Shaping a minibinder against the Tol-pal system-associated acyl-CoA thioesterase

A protein surface that combines a β-strand with neighbouring helices poses a mixed chemical problem: a binder must cover nonpolar side chains while finding partners for the polar groups it takes out of water. A 93-residue minibinder faced such a site on the Tol-pal system-associated acyl-CoA thioesterase from Pseudomonadota. All structures and binding effects described here came from computation, not measurement.

Target sequence: MTEPEPPPEAVPSFRWPVRVYYEDTDAGGIVYYANYLRFFERARTEWLRACGLDQRRLAAETGAMFVVRDTAVDYRAPARLDDPLTIVSRIERFGRASLIFVQEAWLGDLLLVSGRTGIGWVDRETLRPTGIPPSVRDALERGPVPSVSTAEP

Starting binder: GYSFEELAVVVAFDKEGNPKRLSREEVEKYFPESERKFILEAALSIKDGGPLRIKMPDGTELVIYAFKSKEEAERLAEKKFEEAVELHRRFRQ

The two are predicted to dock like this:
Amino acid sequence: MTEPEPPPEAVPSFRWPVRVYYEDTDAGGIVYYANYLRFFERARTEWLRACGLDQRRLAAETGAMFVVRDTAVDYRAPARLDDPLTIVSRIERFGRASLIFVQEAWLGDLLLVSGRTGIGWVDRETLRPTGIPPSVRDALERGPVPSVSTAEP
Amino acid sequence: GYSFEELAVVVAFDKEGNPKRLSREEVEKYFPESERKFILEAALSIKDGGPLRIKMPDGTELVIYAFKSKEEAERLAEKKFEEAVELHRRFRQ
């Protein structure tokens, strides 16, 4: 195991558990390919929530919102009914008006799917890029707030 | 309503990088009907309907663009094919 270099500072990351249910699978019990995109989207949403960010409130206060600009996924191995997956999310690049998320679906130590998603921060009316608010950037760099409830996600 | 094949442009790249816009029958090889609905929704959630890039387990790479209307899809299909080819060329460099 090549241990990651501790310096520079660790890149913020977020883990989100997903249990595969019947609704996620085809007749053979295999997770639909596109469902991983939904798992990734939910993990991004839960990461923002864990950082104390409410997207509806942000949109109302700033007139701007996150939009997906592109996504790429690499399907390597299937998941099956009742598999306990972990979605690992990281921010690969933190631009002035954009973010790049790298997200992975793991079954134990087995990587099943990887994805890379470009996110823009845009004015809601014009869809033109605008700078990510310092408060949003600070929250994401600081990371999840401790004591996230054990209530359903 | 319109089907996935009417609202989407799907470009496949073989392992040599040769592009092909997939027909309805060819898309069905990769995605059953229920999955095509999810893919369409995913692509439509992307600004400008894409690109959504997918690497399949068999090594095939797909670039998908989705549109809100059949008319828009037909009008932009050739442009999006060219954009997919250019995107793929940059990726392979």

Each design was made by mutating the current lead, meaning the best binder up to that point.

The first mutation, p.Phe38Gln, replaced a ring in the binder's second helix that only grazed target Tyr32, Ala34, Asn35 and Arg38. All told, the variant was predicted to bind more strongly, and it became the current lead. Gln38 rested against target Tyr32 and hydrogen-bonded to Arg38, a polar contact that probably helped.

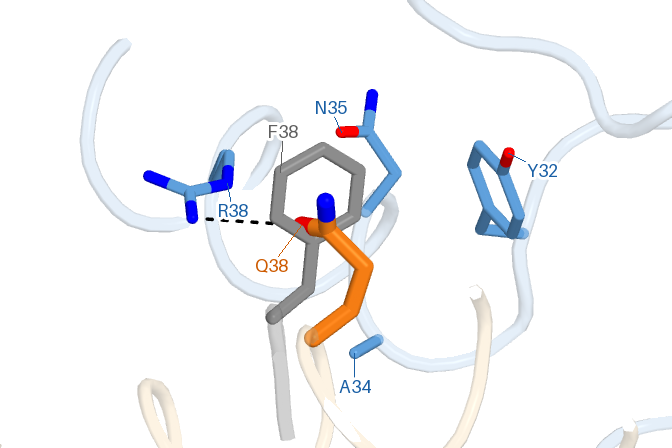
The p.Phe38Gln site, with the old side chain gray, the new one orange, and target Tyr32, Ala34, Asn35 and Arg38 blue. Throughout, dashed lines are the polar contacts of just the one model drawn; the description keeps to bonds found in a majority of the models.

In p.Glu35Phe/Arg53Val/Pro57Trp, the glutamate had hydrogen-bonded to the backbone of target Tyr33 and Ala34, the arginine had paired with the target strand, and the proline had touched target Tyr75. Introducing these mutations sharply lowered predicted binding. No reliable binding arrangement emerged, so contacts could not apportion the blame.

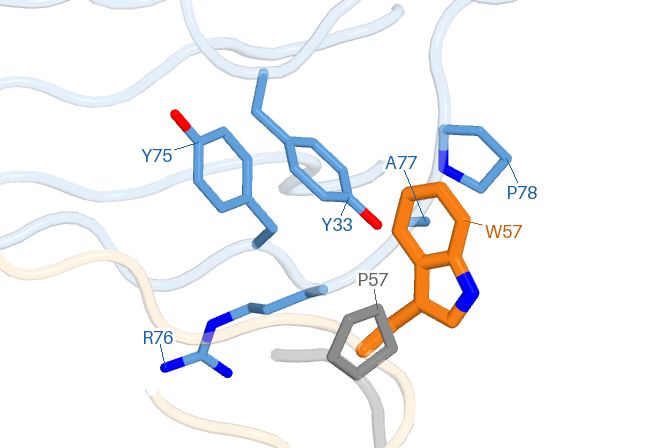
The p.Pro57Trp site with target Tyr33, Tyr75 and Arg76.

The design p.Gln38Phe/Lys47Leu/Leu76Glu changed the glutamine bonded to target Arg38, a loop lysine against target Leu127, and a third-helix leucine without steady contact. Against the current lead, computed binding was about a tie. Phe38 met target Tyr32 and Arg38, while Leu47 met Val67 and Leu127 and kept its backbone bond to Val68. That packing may have offset the lost hydrogen bond.

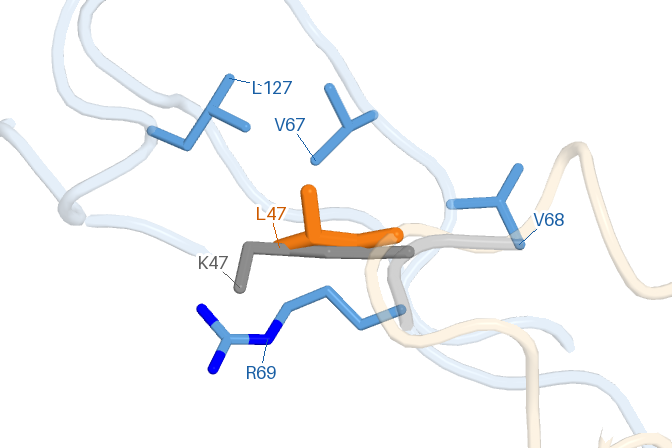
The p.Lys47Leu site with target Val67, Val68, Arg69 and Leu127.

Next, p.Ser45Gln/Met56Val altered a helix serine that brushed target Val68 and a strand methionine lying on target Tyr33. Placed in the current lead, the pair left predicted binding roughly where it was. Gln45 found no steady partner and Val56 only skimmed target Tyr33 and Tyr75, suggesting that the methionine had contributed modestly.

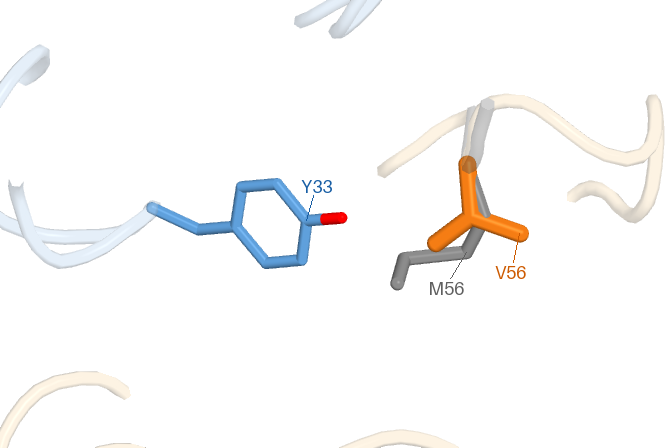
The p.Met56Val site with target Tyr33.

With p.Glu35Trp/Pro51His, the changes fell on the glutamate bonded to the target backbone and a loop proline against target Asp70. This binder fell far short of the current lead in modelled binding. His51 preserved the proline's contacts, but Trp35 kept only packing on target Tyr33, which binder Phe31 no longer touched. The glutamate's missing hydrogen bonds were the likelier cause.

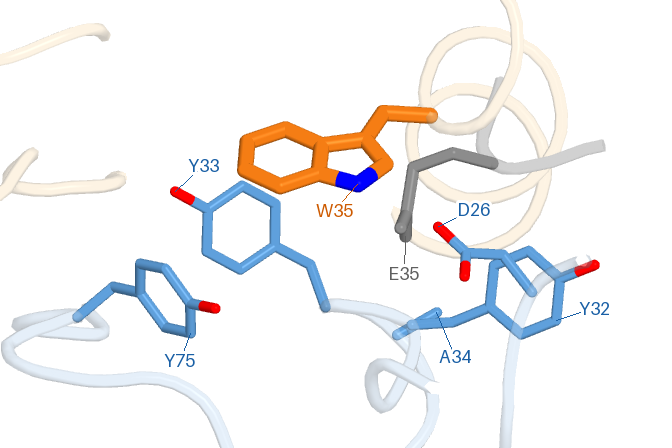
The p.Glu35Trp site with target Tyr32, Tyr33 and Ala34.

The single mutation p.Met56Tyr replaced the methionine on target Tyr33 with a phenol ring. In this variant, predicted recognition of the target was poorer. Tyr56 reached both target Tyr33 and Tyr75, but binder Phe31 lost its contact with Tyr33. The new side chain may have displaced a useful neighbour or placed its hydroxyl unfavorably.

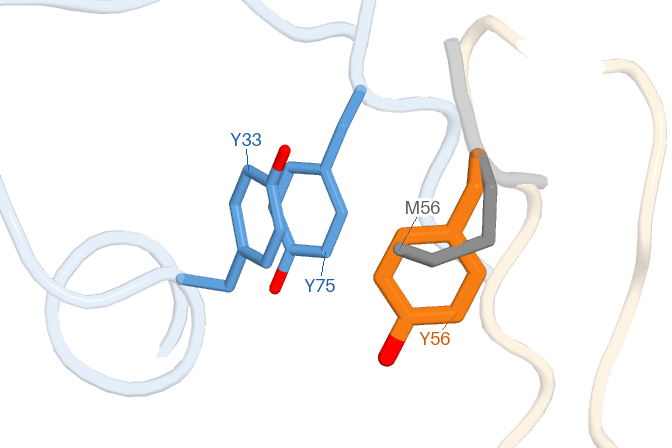
The p.Met56Tyr site with target Tyr33 and Tyr75.

The lysine changed in p.Lys55Arg lay against target Asp74 and made backbone hydrogen bonds with Val73 and Tyr75. Overall, the variant was expected to bind much as before. Arginine kept the charge and the same contacts, consistent with a position that worked mainly through its backbone.

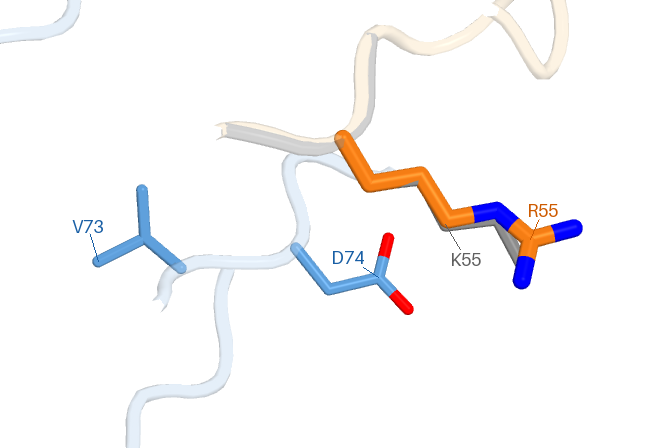
The p.Lys55Arg site with target Val73 and Asp74.

On its own, p.Glu35Phe replaced the glutamate that nestled against target Tyr32 and Tyr33 and bonded to the backbone of Tyr33 and Ala34. Introducing it greatly reduced computed binding. Phe35 still touched both tyrosines but made neither hydrogen bond. Backbone NH groups at the start of a helix welcome a carboxylate, and ring packing apparently could not substitute.

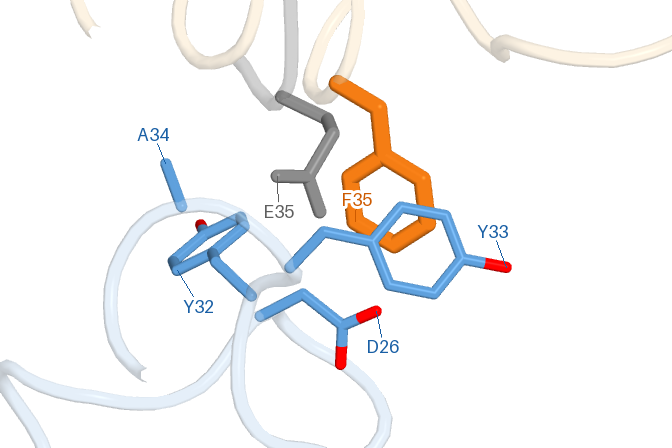
The p.Glu35Phe site with target Asp26, Tyr32, Tyr33 and Ala34.

The design p.Ala42Tyr/Met56Phe enlarged a helix alanine that scarcely reached target Ala34 and Leu37, along with the methionine on target Tyr33. The predicted advantage went to the variant, which became the current lead. Tyr42 lay against target Leu37 and Thr71 and hydrogen-bonded to the latter, while Phe56 stayed on Tyr33. Nearby contacts shifted too, with binder Gln38 moving from target Tyr32 to Ala34. Tyr42 plausibly filled space between the target's helix and strand, though neither mutation was tested alone.

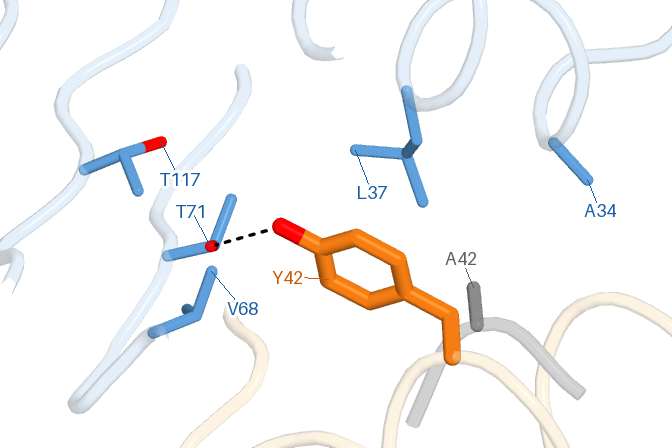
The p.Ala42Tyr site with target Ala34, Leu37 and Thr71.

In p.Lys47Ala/Lys55Arg/Phe56Ser, the first lysine had touched target Val67 and Leu127, the second Asp74, and the ring Tyr33. Together these mutations shifted modelled binding unfavorably. The backbone bonds survived, but Ala47 lost the lysine's packing and Ser56 hardly reached the target tyrosines. Since p.Lys55Arg had been neutral earlier, the two shortened side chains were probably responsible.

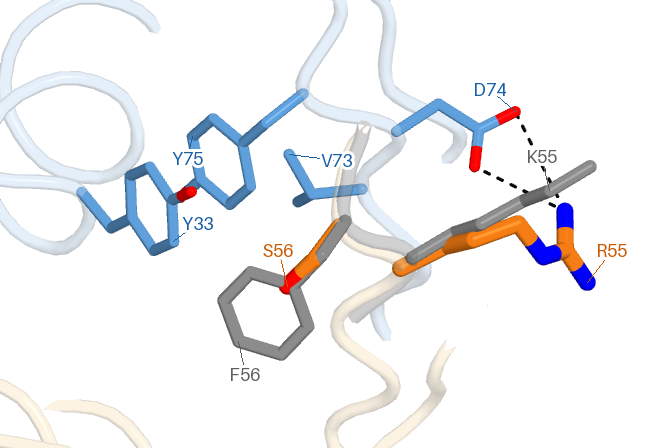
The p.Lys55Arg/Phe56Ser sites with target Tyr33, Val73, Asp74 and Tyr75.

The mutation p.Leu52Asp exchanged a strand leucine seated on target Leu37 and Thr71. The resulting binder was predicted to underperform the current lead by a wide margin. It could not be placed on the target with confidence, perhaps because burying a charge against a leucine is costly.

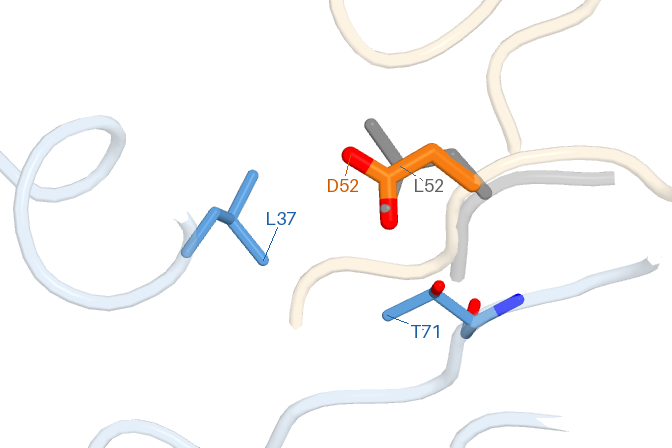
The p.Leu52Asp variant laid onto the earlier design's pose, with target Leu37 and Thr71.

Then p.Ser34Glu/Tyr42Lys/Phe56Thr changed a serine grazing target Tyr32, the tyrosine spanning target Leu37 and Thr71, and the ring on target Tyr33. Computed recognition was far poorer. Lys42 formed a salt bridge with target Glu41 but sat near the like charge of target Arg38 and gave up Thr71, while Thr56 only brushed target Tyr75. Glu34 touched target Tyr32, and the binder's own Glu41 paired with target Arg38. The new salt bridges seemingly could not repay the repulsion and lost packing.

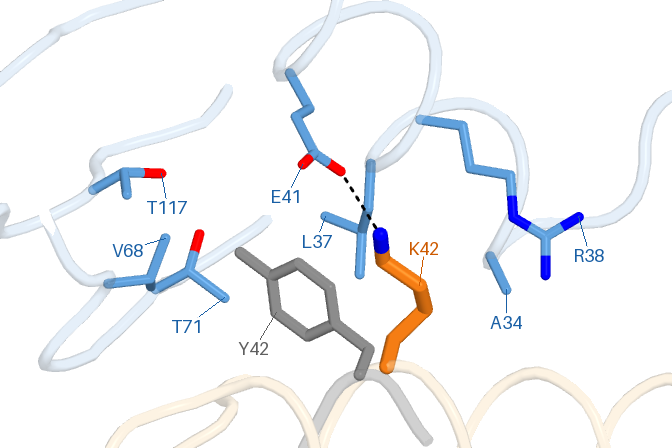
The p.Tyr42Lys site with target Leu37, Arg38, Glu41 and Thr71.

The design p.Arg53Phe/Ile54Val/Lys55Glu rewrote a stretch of binder strand that ran along target Thr71 to Tyr75. All told, it was predicted to bind much more weakly, and no trustworthy complex was obtained. Repulsion between Glu55 and target Asp74 was one possible cause, but there were no contacts to confirm it.

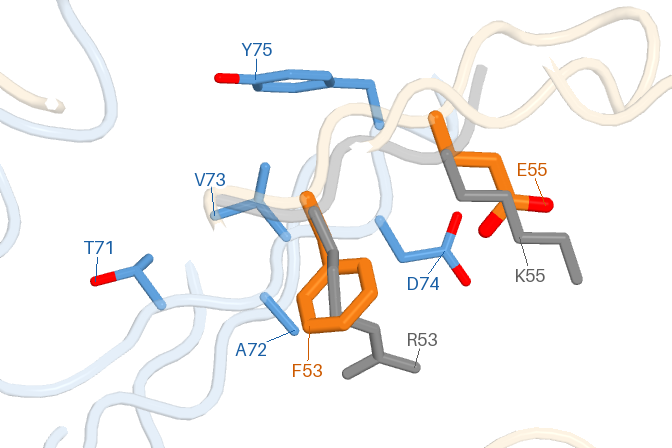
The p.Arg53Phe/Lys55Glu sites, with the variant laid onto the earlier design's pose beside target Thr71 through Tyr75.

In p.Pro32Ser/Gln38Ile/Ile46Met, the loop proline had touched target Tyr32, the glutamine Ala34, and the loop isoleucine Val68 and Arg69. Introducing the three raised predicted binding, and all were carried into the current lead. Ile38 contacted target Ala34 and Arg38, Met46 contacted Val68 and Asp70, and Ser32 barely reached Tyr32. A better nonpolar fit may have outweighed contacts lost elsewhere, but no single mutation could be credited.

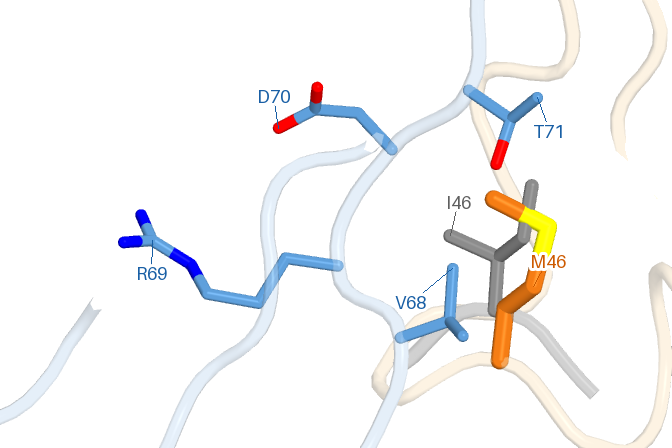
The p.Ile46Met site with target Val68, Arg69, Asp70 and Thr71.

The arginine replaced in p.Arg53Lys lay over target Ala72 and made backbone bonds with Thr71 and Val73. In modelled binding, the variant and the current lead were about even. Lysine reproduced those contacts, as might be expected when a similar side chain sits on a paired backbone.

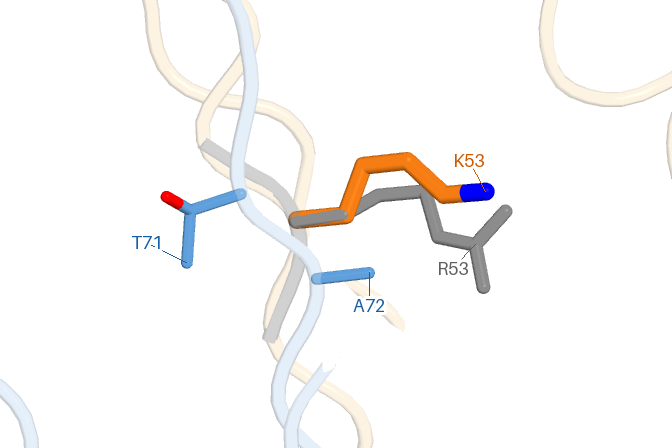
The p.Arg53Lys site with target Thr71 and Ala72.

With p.Ile38Gln/Met46Tyr/Pro51Asn, the isoleucine had rested on target Ala34 and Arg38, the methionine on Val68 and Asp70, and the proline on Asp70. Placed in the current lead, this set shifted predicted binding steeply downward. Tyr46 touched target Val68 through Thr71 and hydrogen-bonded to Thr71, but Gln38 lost Arg38 and Asn51 lost Asp70. Binder Glu35 and Ile39 also let go of target Ala34, so gains at one spot may have come with poorer seating of the helix.

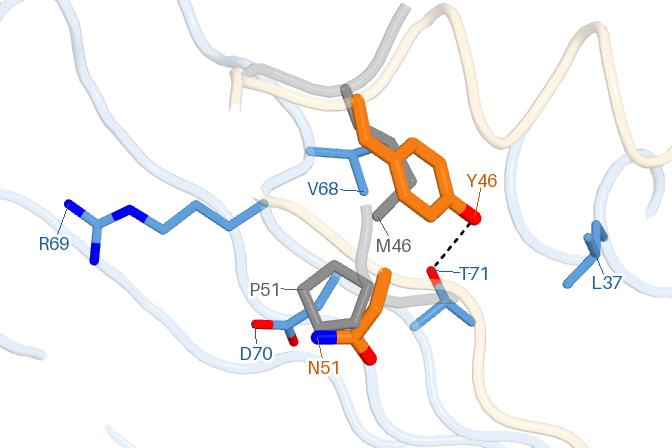
The p.Met46Tyr/Pro51Asn sites with target Leu37 and Val68 through Thr71.

The mutation p.Phe91Ala trimmed a third-helix ring that had no lasting contact with the target. This binder roughly matched the current lead in computed binding. Ala91 made no steady contact either, which probably explained the indifference.

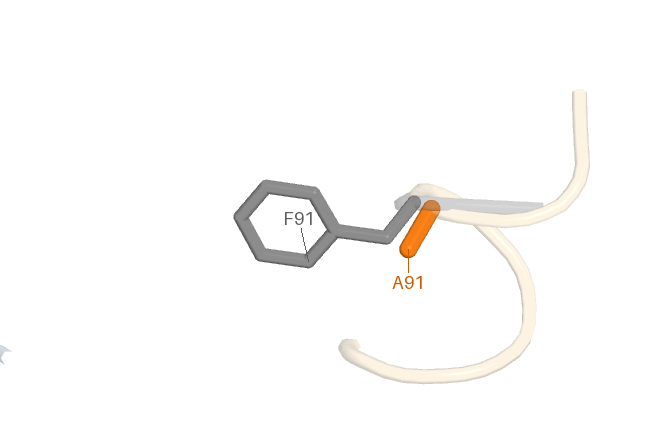
The p.Phe91Ala site, with no target residue close enough to be drawn.

The best design overall carried p.Pro32Ser/Phe38Ile/Ala42Tyr/Ile46Met/Met56Phe relative to the starting binder. It was predicted to bind far better than the start, through a confidently modelled interface.

Final binder: GYSFEELAVVVAFDKEGNPKRLSREEVEKYFSESERKIILEYALSMKDGGPLRIKFPDGTELVIYAFKSKEEAERLAEKKFEEAVELHRRFRQ

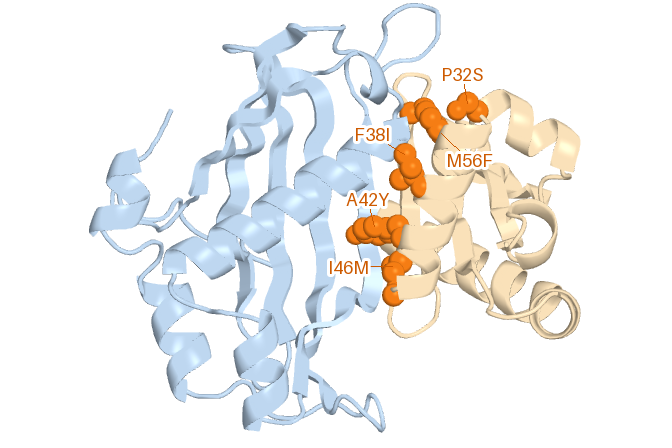
The whole final complex, with the target pale blue, the binder pale orange, and side chains that differ from the start as orange spheres.

The predictions favored a binder with two polar anchors. One was Glu35, hydrogen-bonded to the backbone of target Tyr33 and Ala34. The other was backbone pairing from binder positions 47, 51, 53 and 55 to target Val68, Thr71, Val73 and Tyr75, with either lysine or arginine serving at 53 and 55. Around these, they favored nonpolar Leu52 on target Leu37 and, on the evidence of combined mutations, Tyr42 bridging helix and strand, Ile38 and Met46 for packing, proline at 51, a side chain larger than alanine at 47, and Phe56 against target Tyr33 and Tyr75. They disfavored aromatic rings at 35, aspartate at 52 and tyrosine at 56, as well as combinations containing Lys42, Tyr46, Glu55 or a small polar residue at 56. Extra contacts brought no predicted benefit when an anchor was loosened along the way.